The target was an SH3b domain-containing protein from Pseudomonadota, possibly just one domain of a longer chain. Its binding site was built from strands and their connecting loops, with a mix of aromatic, aliphatic and charged side chains.

Target sequence: MVRRNLCLCLLAAGIAAAGIGDARSQASSERPVPRFASVKAGEANVRTGPGERYPIKWTFVQAGLPVEIIAEWEPWRKIRDWEGQEGWIHRALLTSKRRVLVFGETRTLYRRADASSPAVVLLQPGIVADIEDCDPEWCRVEVRNYRGWLRRDDVWGIYPDEIID

The starting design was a 67-residue minibinder: MKKIIVLFGFFGVKPSDGKPKKYVLKNKNGDEIVVYVERMVPEVEERLKKFFSEMKKEGYEIFEVDE

The two are predicted to dock like this:
Amino acid sequence: MVRRNLCLCLLAAGIAAAGIGDARSQASSERPVPRFASVKAGEANVRTGPGERYPIKWTFVQAGLPVEIIAEWEPWRKIRDWEGQEGWIHRALLTSKRRVLVFGETRTLYRRADASSPAVVLLQPGIVADIEDCDPEWCRVEVRNYRGWLRRDDVWGIYPDEIID
Amino acid sequence: MKKIIVLFGFFGVKPSDGKPKKYVLKNKNGDEIVVYVERMVPEVEERLKKFFSEMKKEGYEIFEVDE
Repeated sequence: MVRRNLCLCLLAAGIAAAGIGDARSQASSERPVPRFASVKAGEANVRTGPGERYPIKWTFVQAGLPVEIIAEWEPWRKIRDWEGQEGWIHRALLTSKRRVLVFGETRTLYRRADASSPAVVLLQPGIVADIEDCDPEWCRVEVRNYRGWLRRDDVWGIYPDEIID
Repeated sequence: MKKIIVLFGFFGVKPSDGKPKKYVLKNKNGDEIVVYVERMVPEVEERLKKFFSEMKKEGYEIFEVDE
């Protein structure tokens, strides 16, 4: 049904019908799986199964950490972290805000999307940065009061070739 | 005189009440490295010790700063 592509405006765009798109502004079950999200709470339990009756496997103690949602069982999300560990977390503890995690070694936040440009700051592994946009080679990010460009290969929290506007 | 900022984060999965820390490294040329540690936890302490060892070889002295 070609006219259902106009109804896709309700699902995909959500502009005029903010109600259909409202759930997509957060860790919504209506969004594709797998996808990245980030930890919303400053303390977030990750469990062995989709329910509070399941034992806690580990606890996040830093808000903003990116996680990959790989399965859903409302209101629970199965997530994978940057080390490949998997567990279940309540959707209320996640946000759809996109972030990246500096991984491996010291990385440079550049003033421009150009490795010859000056460093803004140096970032050690474990730093979380807010994504403003990403192209195939660079992400523009914000961390603390600093804005600049990171190479995509230096971070975790985005898919290969993913464009973020 | 150059000033460089280095940020030390943590991976945020181990329970800890580690505190933020600040350091200033200076060499005899007046170059300065300012280090911000979000939370001093064992994994960060290991990386920081390595970083400090390298900077001492480059002629930096290390000063802890109260904030």

The binder's first strand paired with the backbone of target residues L122 and Q124, and the following loop reached across to the target's W58, V61 and W82. All structures and binding outcomes here were predicted, with no experiment behind them. Each mutant was made from, and compared with, the best binder so far, called the template.

The first mutant, R39Q, changed a loop arginine that only grazed the target's V61. The predicted outcome was a loss of affinity. Q39 made no steady contact, and although binder L7 picked up target V121, the backbone of binder F10 lost its hydrogen bond to target Q62. The arginine may have helped indirectly, by positioning the binding loop.

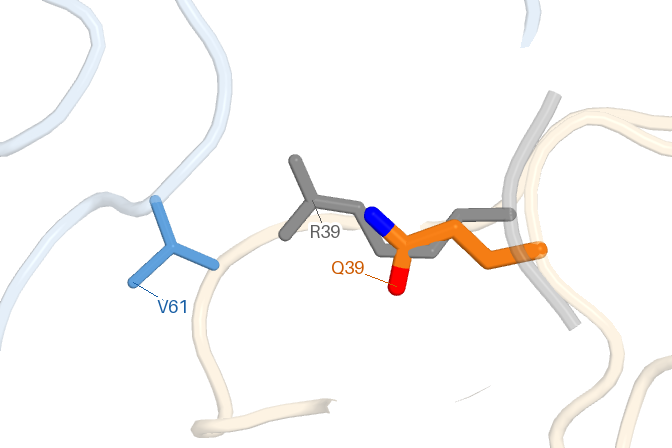
R39Q near target V61, with the old side chain in gray, the new one in orange and the target in blue. Here and below, any dashes link polar atoms that lie close in one sampled model; the text counts only contacts that most of the models share.

F8M replaced a first-strand phenylalanine that rested against the target's Q124. With it in place, the binder was expected to bind less well. Methionine still touched Q124, so the contacts did not explain the drop, though a flexible chain may fill that space less well than a ring.

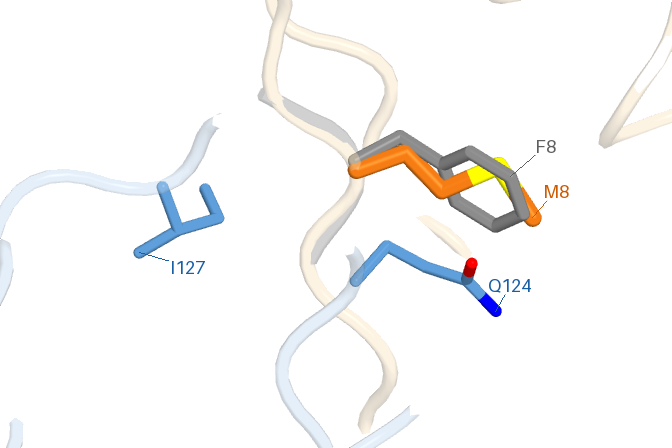
F8M beside target Q124 and I127.

L7A+G12S+R39L altered the strand and two loops. L7 had hydrogen-bonded to the target backbone at L122 and Q124 while lying against L123, I127, V143 and R144. G12 had paired with the backbone of target V61, which R39 brushed. The modelled grip loosened sharply, and no reliable bound arrangement emerged. Lost leucine packing or crowding at the glycine could each have contributed.

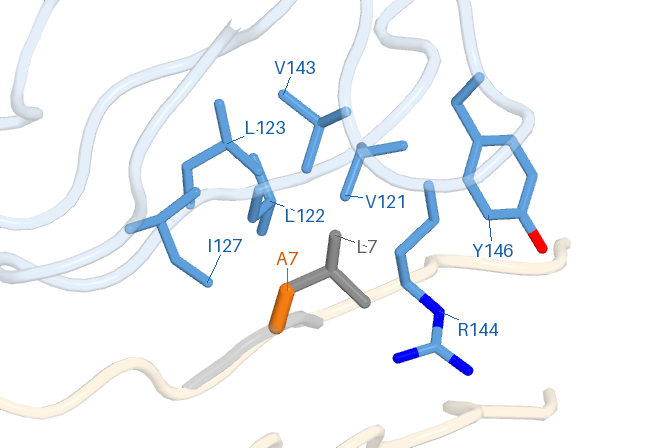
L7A among target L123, I127, V143 and R144.

In V13R+K14N+Y36E, the old loop valine had touched target W58, F60 and W82, the lysine had skimmed target V61, and the third-strand tyrosine had leaned on target R144. The prediction was a large gain of affinity, and this mutant became the template.

R13 still lay against both tryptophans and added salt bridges to target D81 and E83. N14 formed a backbone hydrogen bond with target T59, E36 made a salt bridge with target R144, and binder L7 gained contact with target Y146. Arginine seems well suited to a patch with aromatic rings beside acids, since it can pack along the rings while presenting a positive charge. Because the mutations came together, this comparison could not divide the credit.

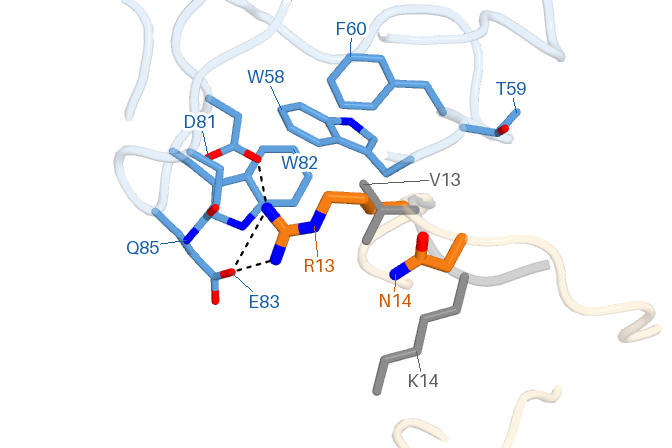
V13R and K14N with target W58, T59, D81, W82 and E83.

L7R+F11V+R39P changed the leucine lying among target V121, L123, I127, R144 and Y146, the loop phenylalanine against target W82, L101, P125 and G126, and the arginine near target V61. The binder was predicted to bind far worse, and it could not be placed with confidence. A positive charge beside target R144, a smaller side chain at binder position 11 and a proline-constrained loop were all possible causes.

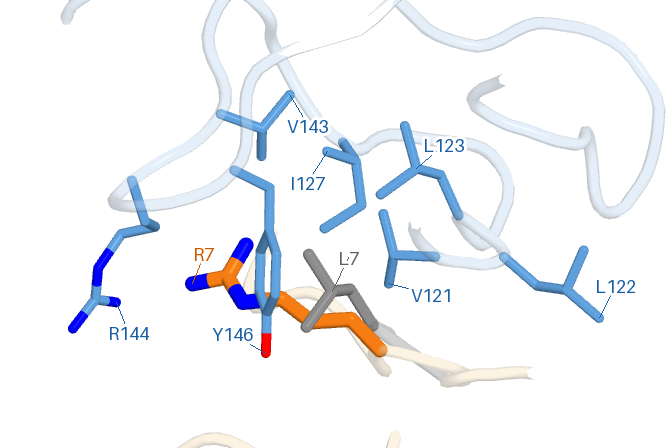
L7R among target V121, L123, I127, R144 and Y146.

P15M swapped out a loop proline that sat against the target's V61. The computed grip weakened greatly. Methionine made only glancing contact with V61. Since proline restricts the backbone, it may also have held the preceding residues in shape for binding.

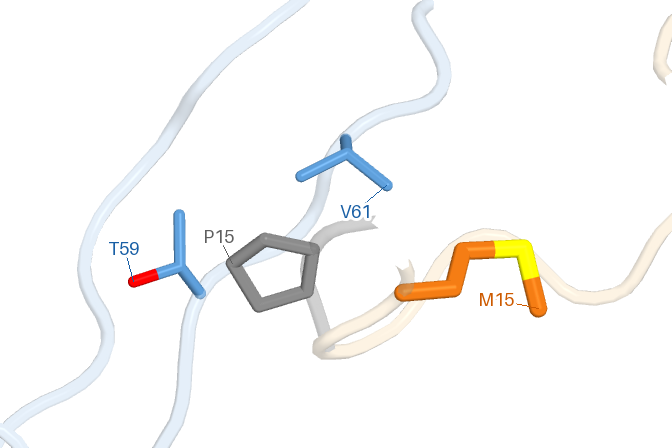
P15M near target T59 and V61.

L7W+G12T+P15Y revisited that proline, the leucine beside target L123 and I127, and the glycine whose backbone bonded to target V61 and Q62. A large loss of affinity was predicted, with no dependable model of the complex. Every replacement was bulkier, so crowding was a reasonable guess, but no single one could be blamed.

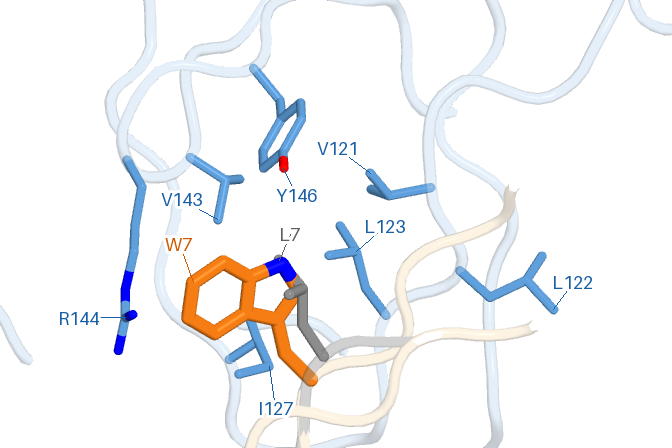
L7W with target V121, L123, I127 and Y146.

I4T+V6F+E36A changed two first-strand residues resting on target L122, plus the glutamate paired with target R144. With these mutations, the binder was expected to bind worse. T4 and F6 both still touched L122, whereas A36 hardly reached R144. The missing salt bridge was the most visible change, although a poorer fit along the strand could also have mattered.

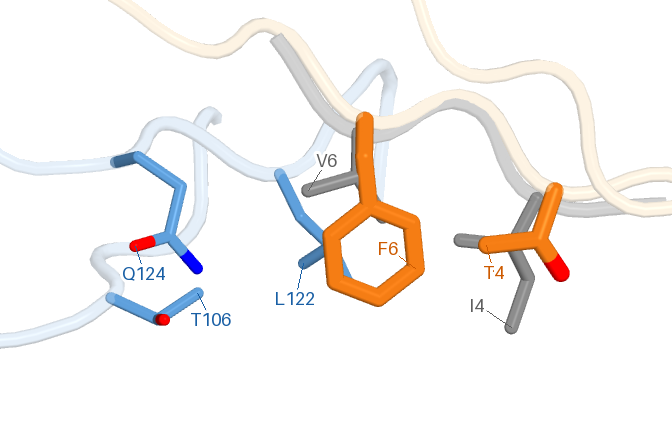
I4T and V6F near target T106, L122 and Q124.

F10Y added a hydroxyl to a loop phenylalanine lying against the target's Q62. The predicted grip neither tightened nor loosened appreciably, and the template kept F10. Tyrosine preserved the contact and added a hydrogen bond to the backbone of target V61. That bond may only have repaid the cost of taking the hydroxyl out of water.

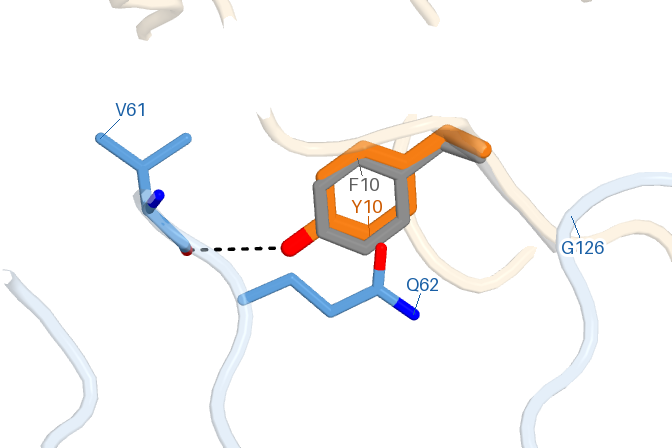
F10Y beside target V61, Q62 and G126.

L7Y put an aromatic ring in place of the strand leucine that contacted target V121, L123, I127, R144 and Y146. The predicted outcome was a gain of affinity, and Y7 joined R13, N14 and E36 in the template.

Tyrosine kept the same neighbours and the backbone bonds to target L122 and Q124. Nearby, binder I4 gained contact with target V121, while binder I5 lost its packing against target V121 and Y146. The ring probably covered this largely hydrophobic patch more fully, with a polar tip compatible with the target's arginine.

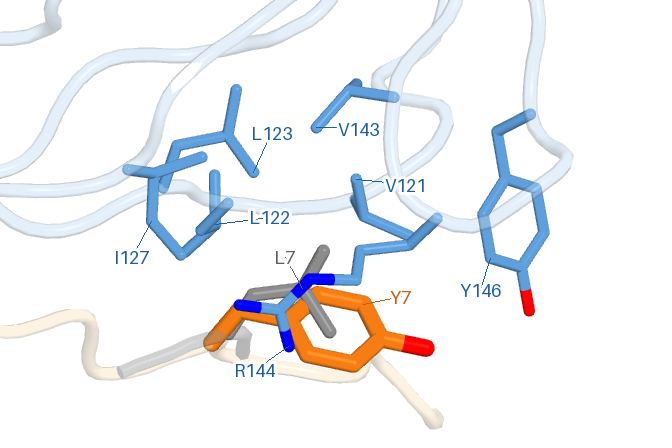
L7Y among target V121, L123, I127, R144 and Y146.

I4W+F10Y+R39F placed new aromatics where I4 had touched target V121 and L122, F10 had met target Q62, and R39 had grazed target V61. In the prediction, the binder bound much worse and had no trustworthy position on the target. F10Y alone had been neutral on the previous template, so suspicion fell on the other mutations or on the combination.

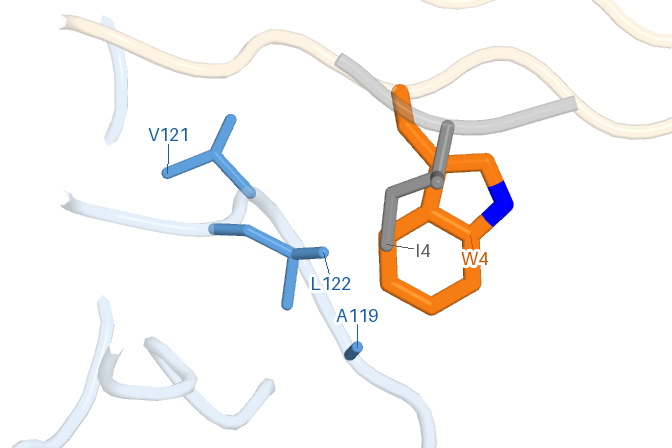
I4W near target A119, V121 and L122.

G12I gave a branched side chain to the loop glycine that hydrogen-bonded to target V61 and Q62. The modelled grip slackened severely, leaving no convincing complex. Such a close backbone approach probably left little room for a side chain, or needed a bend that glycine adopts easily. Either reading fitted the earlier mutants carrying serine or threonine here.

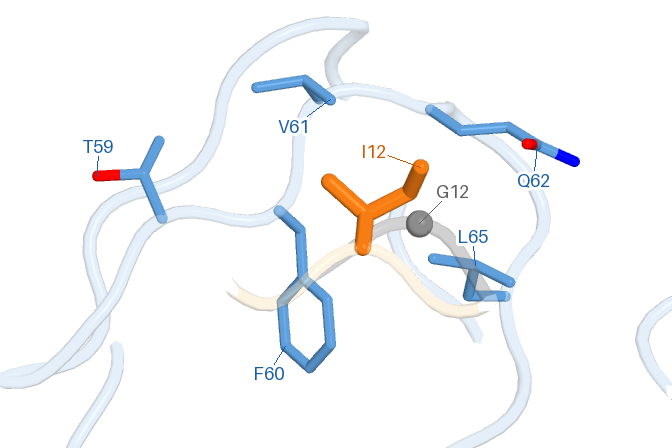
G12I with target F60, V61, Q62 and L65.

F51L shortened a helix residue that made only faint contact with the target's Q124. Predicted affinity fell, and leucine had no lasting contact with the target. So marginal a contact explained little, and the phenylalanine may instead have supported the binder's own fold behind the interface.

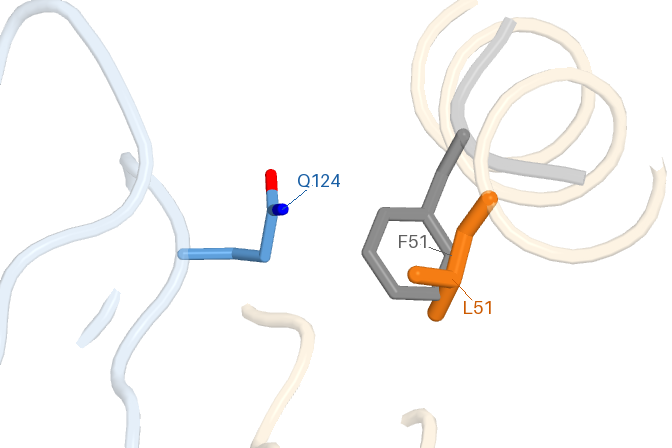
F51L near target Q124.

Y7M+G12W+R47A changed the tyrosine on the patch around target L123, the glycine against target V61 and Q62, and a helix arginine that hydrogen-bonded to target Q124 and the backbone of P125. With all three in place, binding was expected to be far weaker, and the binder's placement was uncertain. Given G12I, tryptophan at position 12 might have been enough, so little could be concluded about the other two.

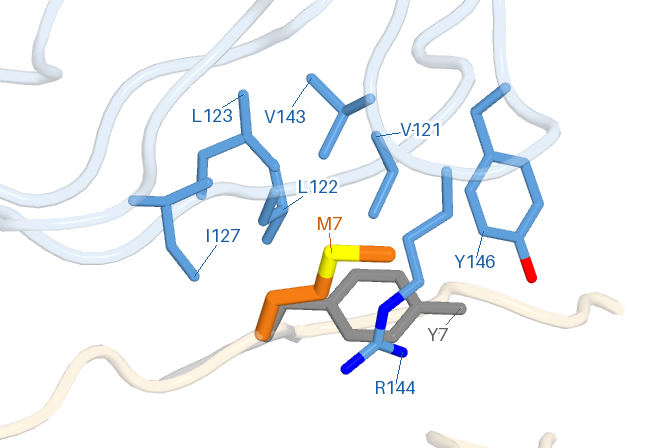
Y7M among target V121, L123, I127, R144 and Y146.

R13S trimmed the loop arginine that lay on target W58 and W82 and paired with target D81 and E83. The computed grip loosened markedly. Serine touched target F60 but lost the tryptophans and the salt bridges. Binder I4 also let go of target V121, and binder G12 lost its bond to target Q62. This single change supported the idea that R13 had contributed much of the earlier gain, through its reach and charge.

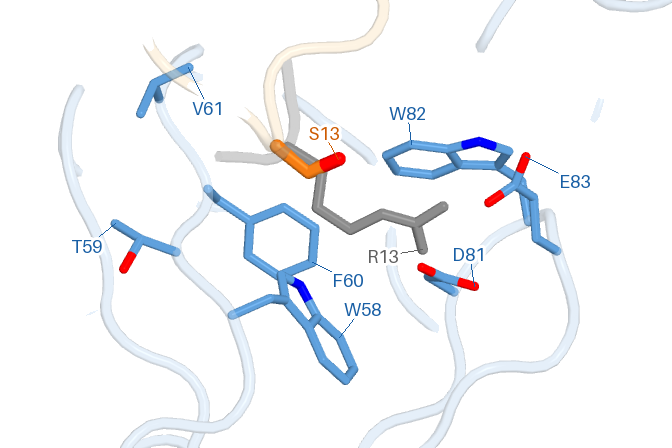
R13S with target W58, F60, D81, W82 and E83.

R47P replaced the helix arginine bonded to the target's Q124 and P125. The prediction was a steep loss of affinity, without a credible bound structure. Proline cannot make those side-chain hydrogen bonds and also tends to break helices, so the damage may have involved both contacts and fold.

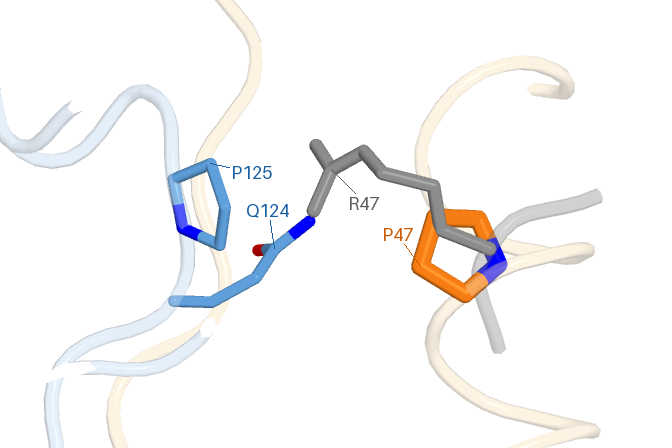
R47P beside target Q124 and P125.

G9P+F11D+N14A fell entirely within the binding loop. G9 had lightly touched the target from Q124 to I127, F11 had nestled against target W82, L101, P125 and G126, and N14 had paired with the backbone of target T59. This binder was predicted to bind far worse, and no clear binding mode remained. Aspartate would suit the greasy surroundings of F11 poorly, and proline could have distorted the loop, but these effects were not separated.

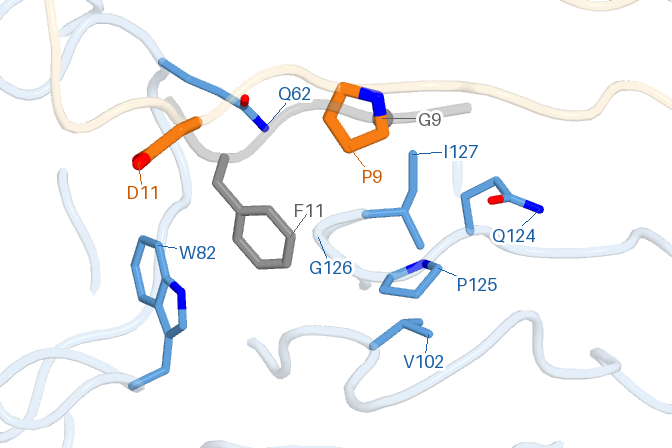
G9P and F11D near target W82, Q124, P125, G126 and I127.

F10Y+E38W+R47L changed the phenylalanine on target Q62, a loop glutamate that by now formed a salt bridge with target R144, and the arginine bonded to target Q124 and P125. The expected grip was much looser, and the complex could not be modelled reliably. Since F10Y had earlier made little difference, trading two charged contacts for hydrophobic side chains was the likelier cause.

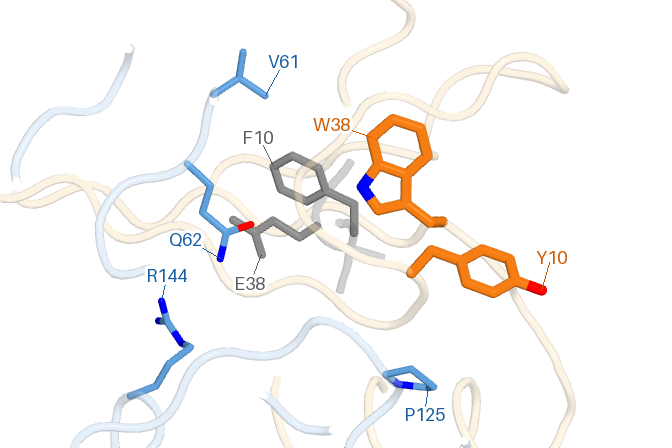
F10Y and E38W with target V61, Q62, P125 and R144.

The best design overall was L7Y+V13R+K14N+Y36E. It had a confidently modelled interface and was predicted to bind far better than the starting design.

Final sequence: MKKIIVYFGFFGRNPSDGKPKKYVLKNKNGDEIVVEVERMVPEVEERLKKFFSEMKKEGYEIFEVDE

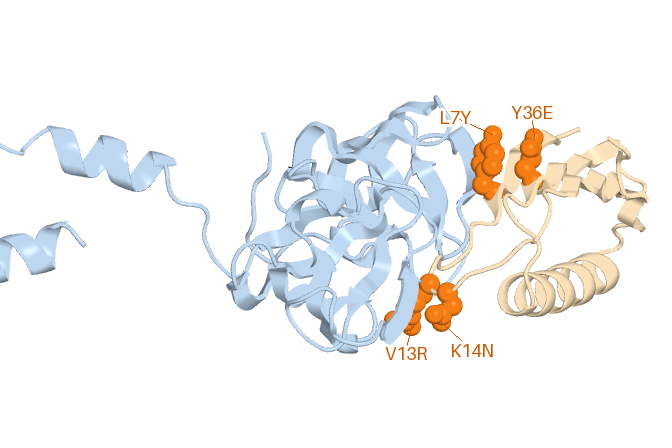
The final complex, with the target in pale blue, the binder in pale orange and the side chains of L7Y, V13R, K14N and Y36E as orange spheres.

The predictions favored a binder that paired with the target's backbone in two places: through binder positions 5 and 7 to target L122 and Q124, and through positions 12 and 14 to target V61 and T59. Along the binder's strand, they preferred tyrosine to leucine at 7 and phenylalanine to methionine at 8, with aliphatic residues retained at 4 to 6. In the loop, they favored glycine at 12, proline at 15, and arginine at 13 to meet the target's tryptophans and acids together. Position 10 accepted phenylalanine or tyrosine, while F11 covered target W82 and L101, though it was never changed alone.

Around this core, the favored designs kept binder R47 against target Q124 and P125 and offered an acid to target R144, a role that passed from binder E36 to E38. The clearest things to avoid were bulk at position 12, a short neutral residue at 13, methionine in place of P15 and proline in the helix at 47. Even binder R39 and F51, which scarcely met the target, were worth keeping, since the single mutation tried at each lowered predicted affinity.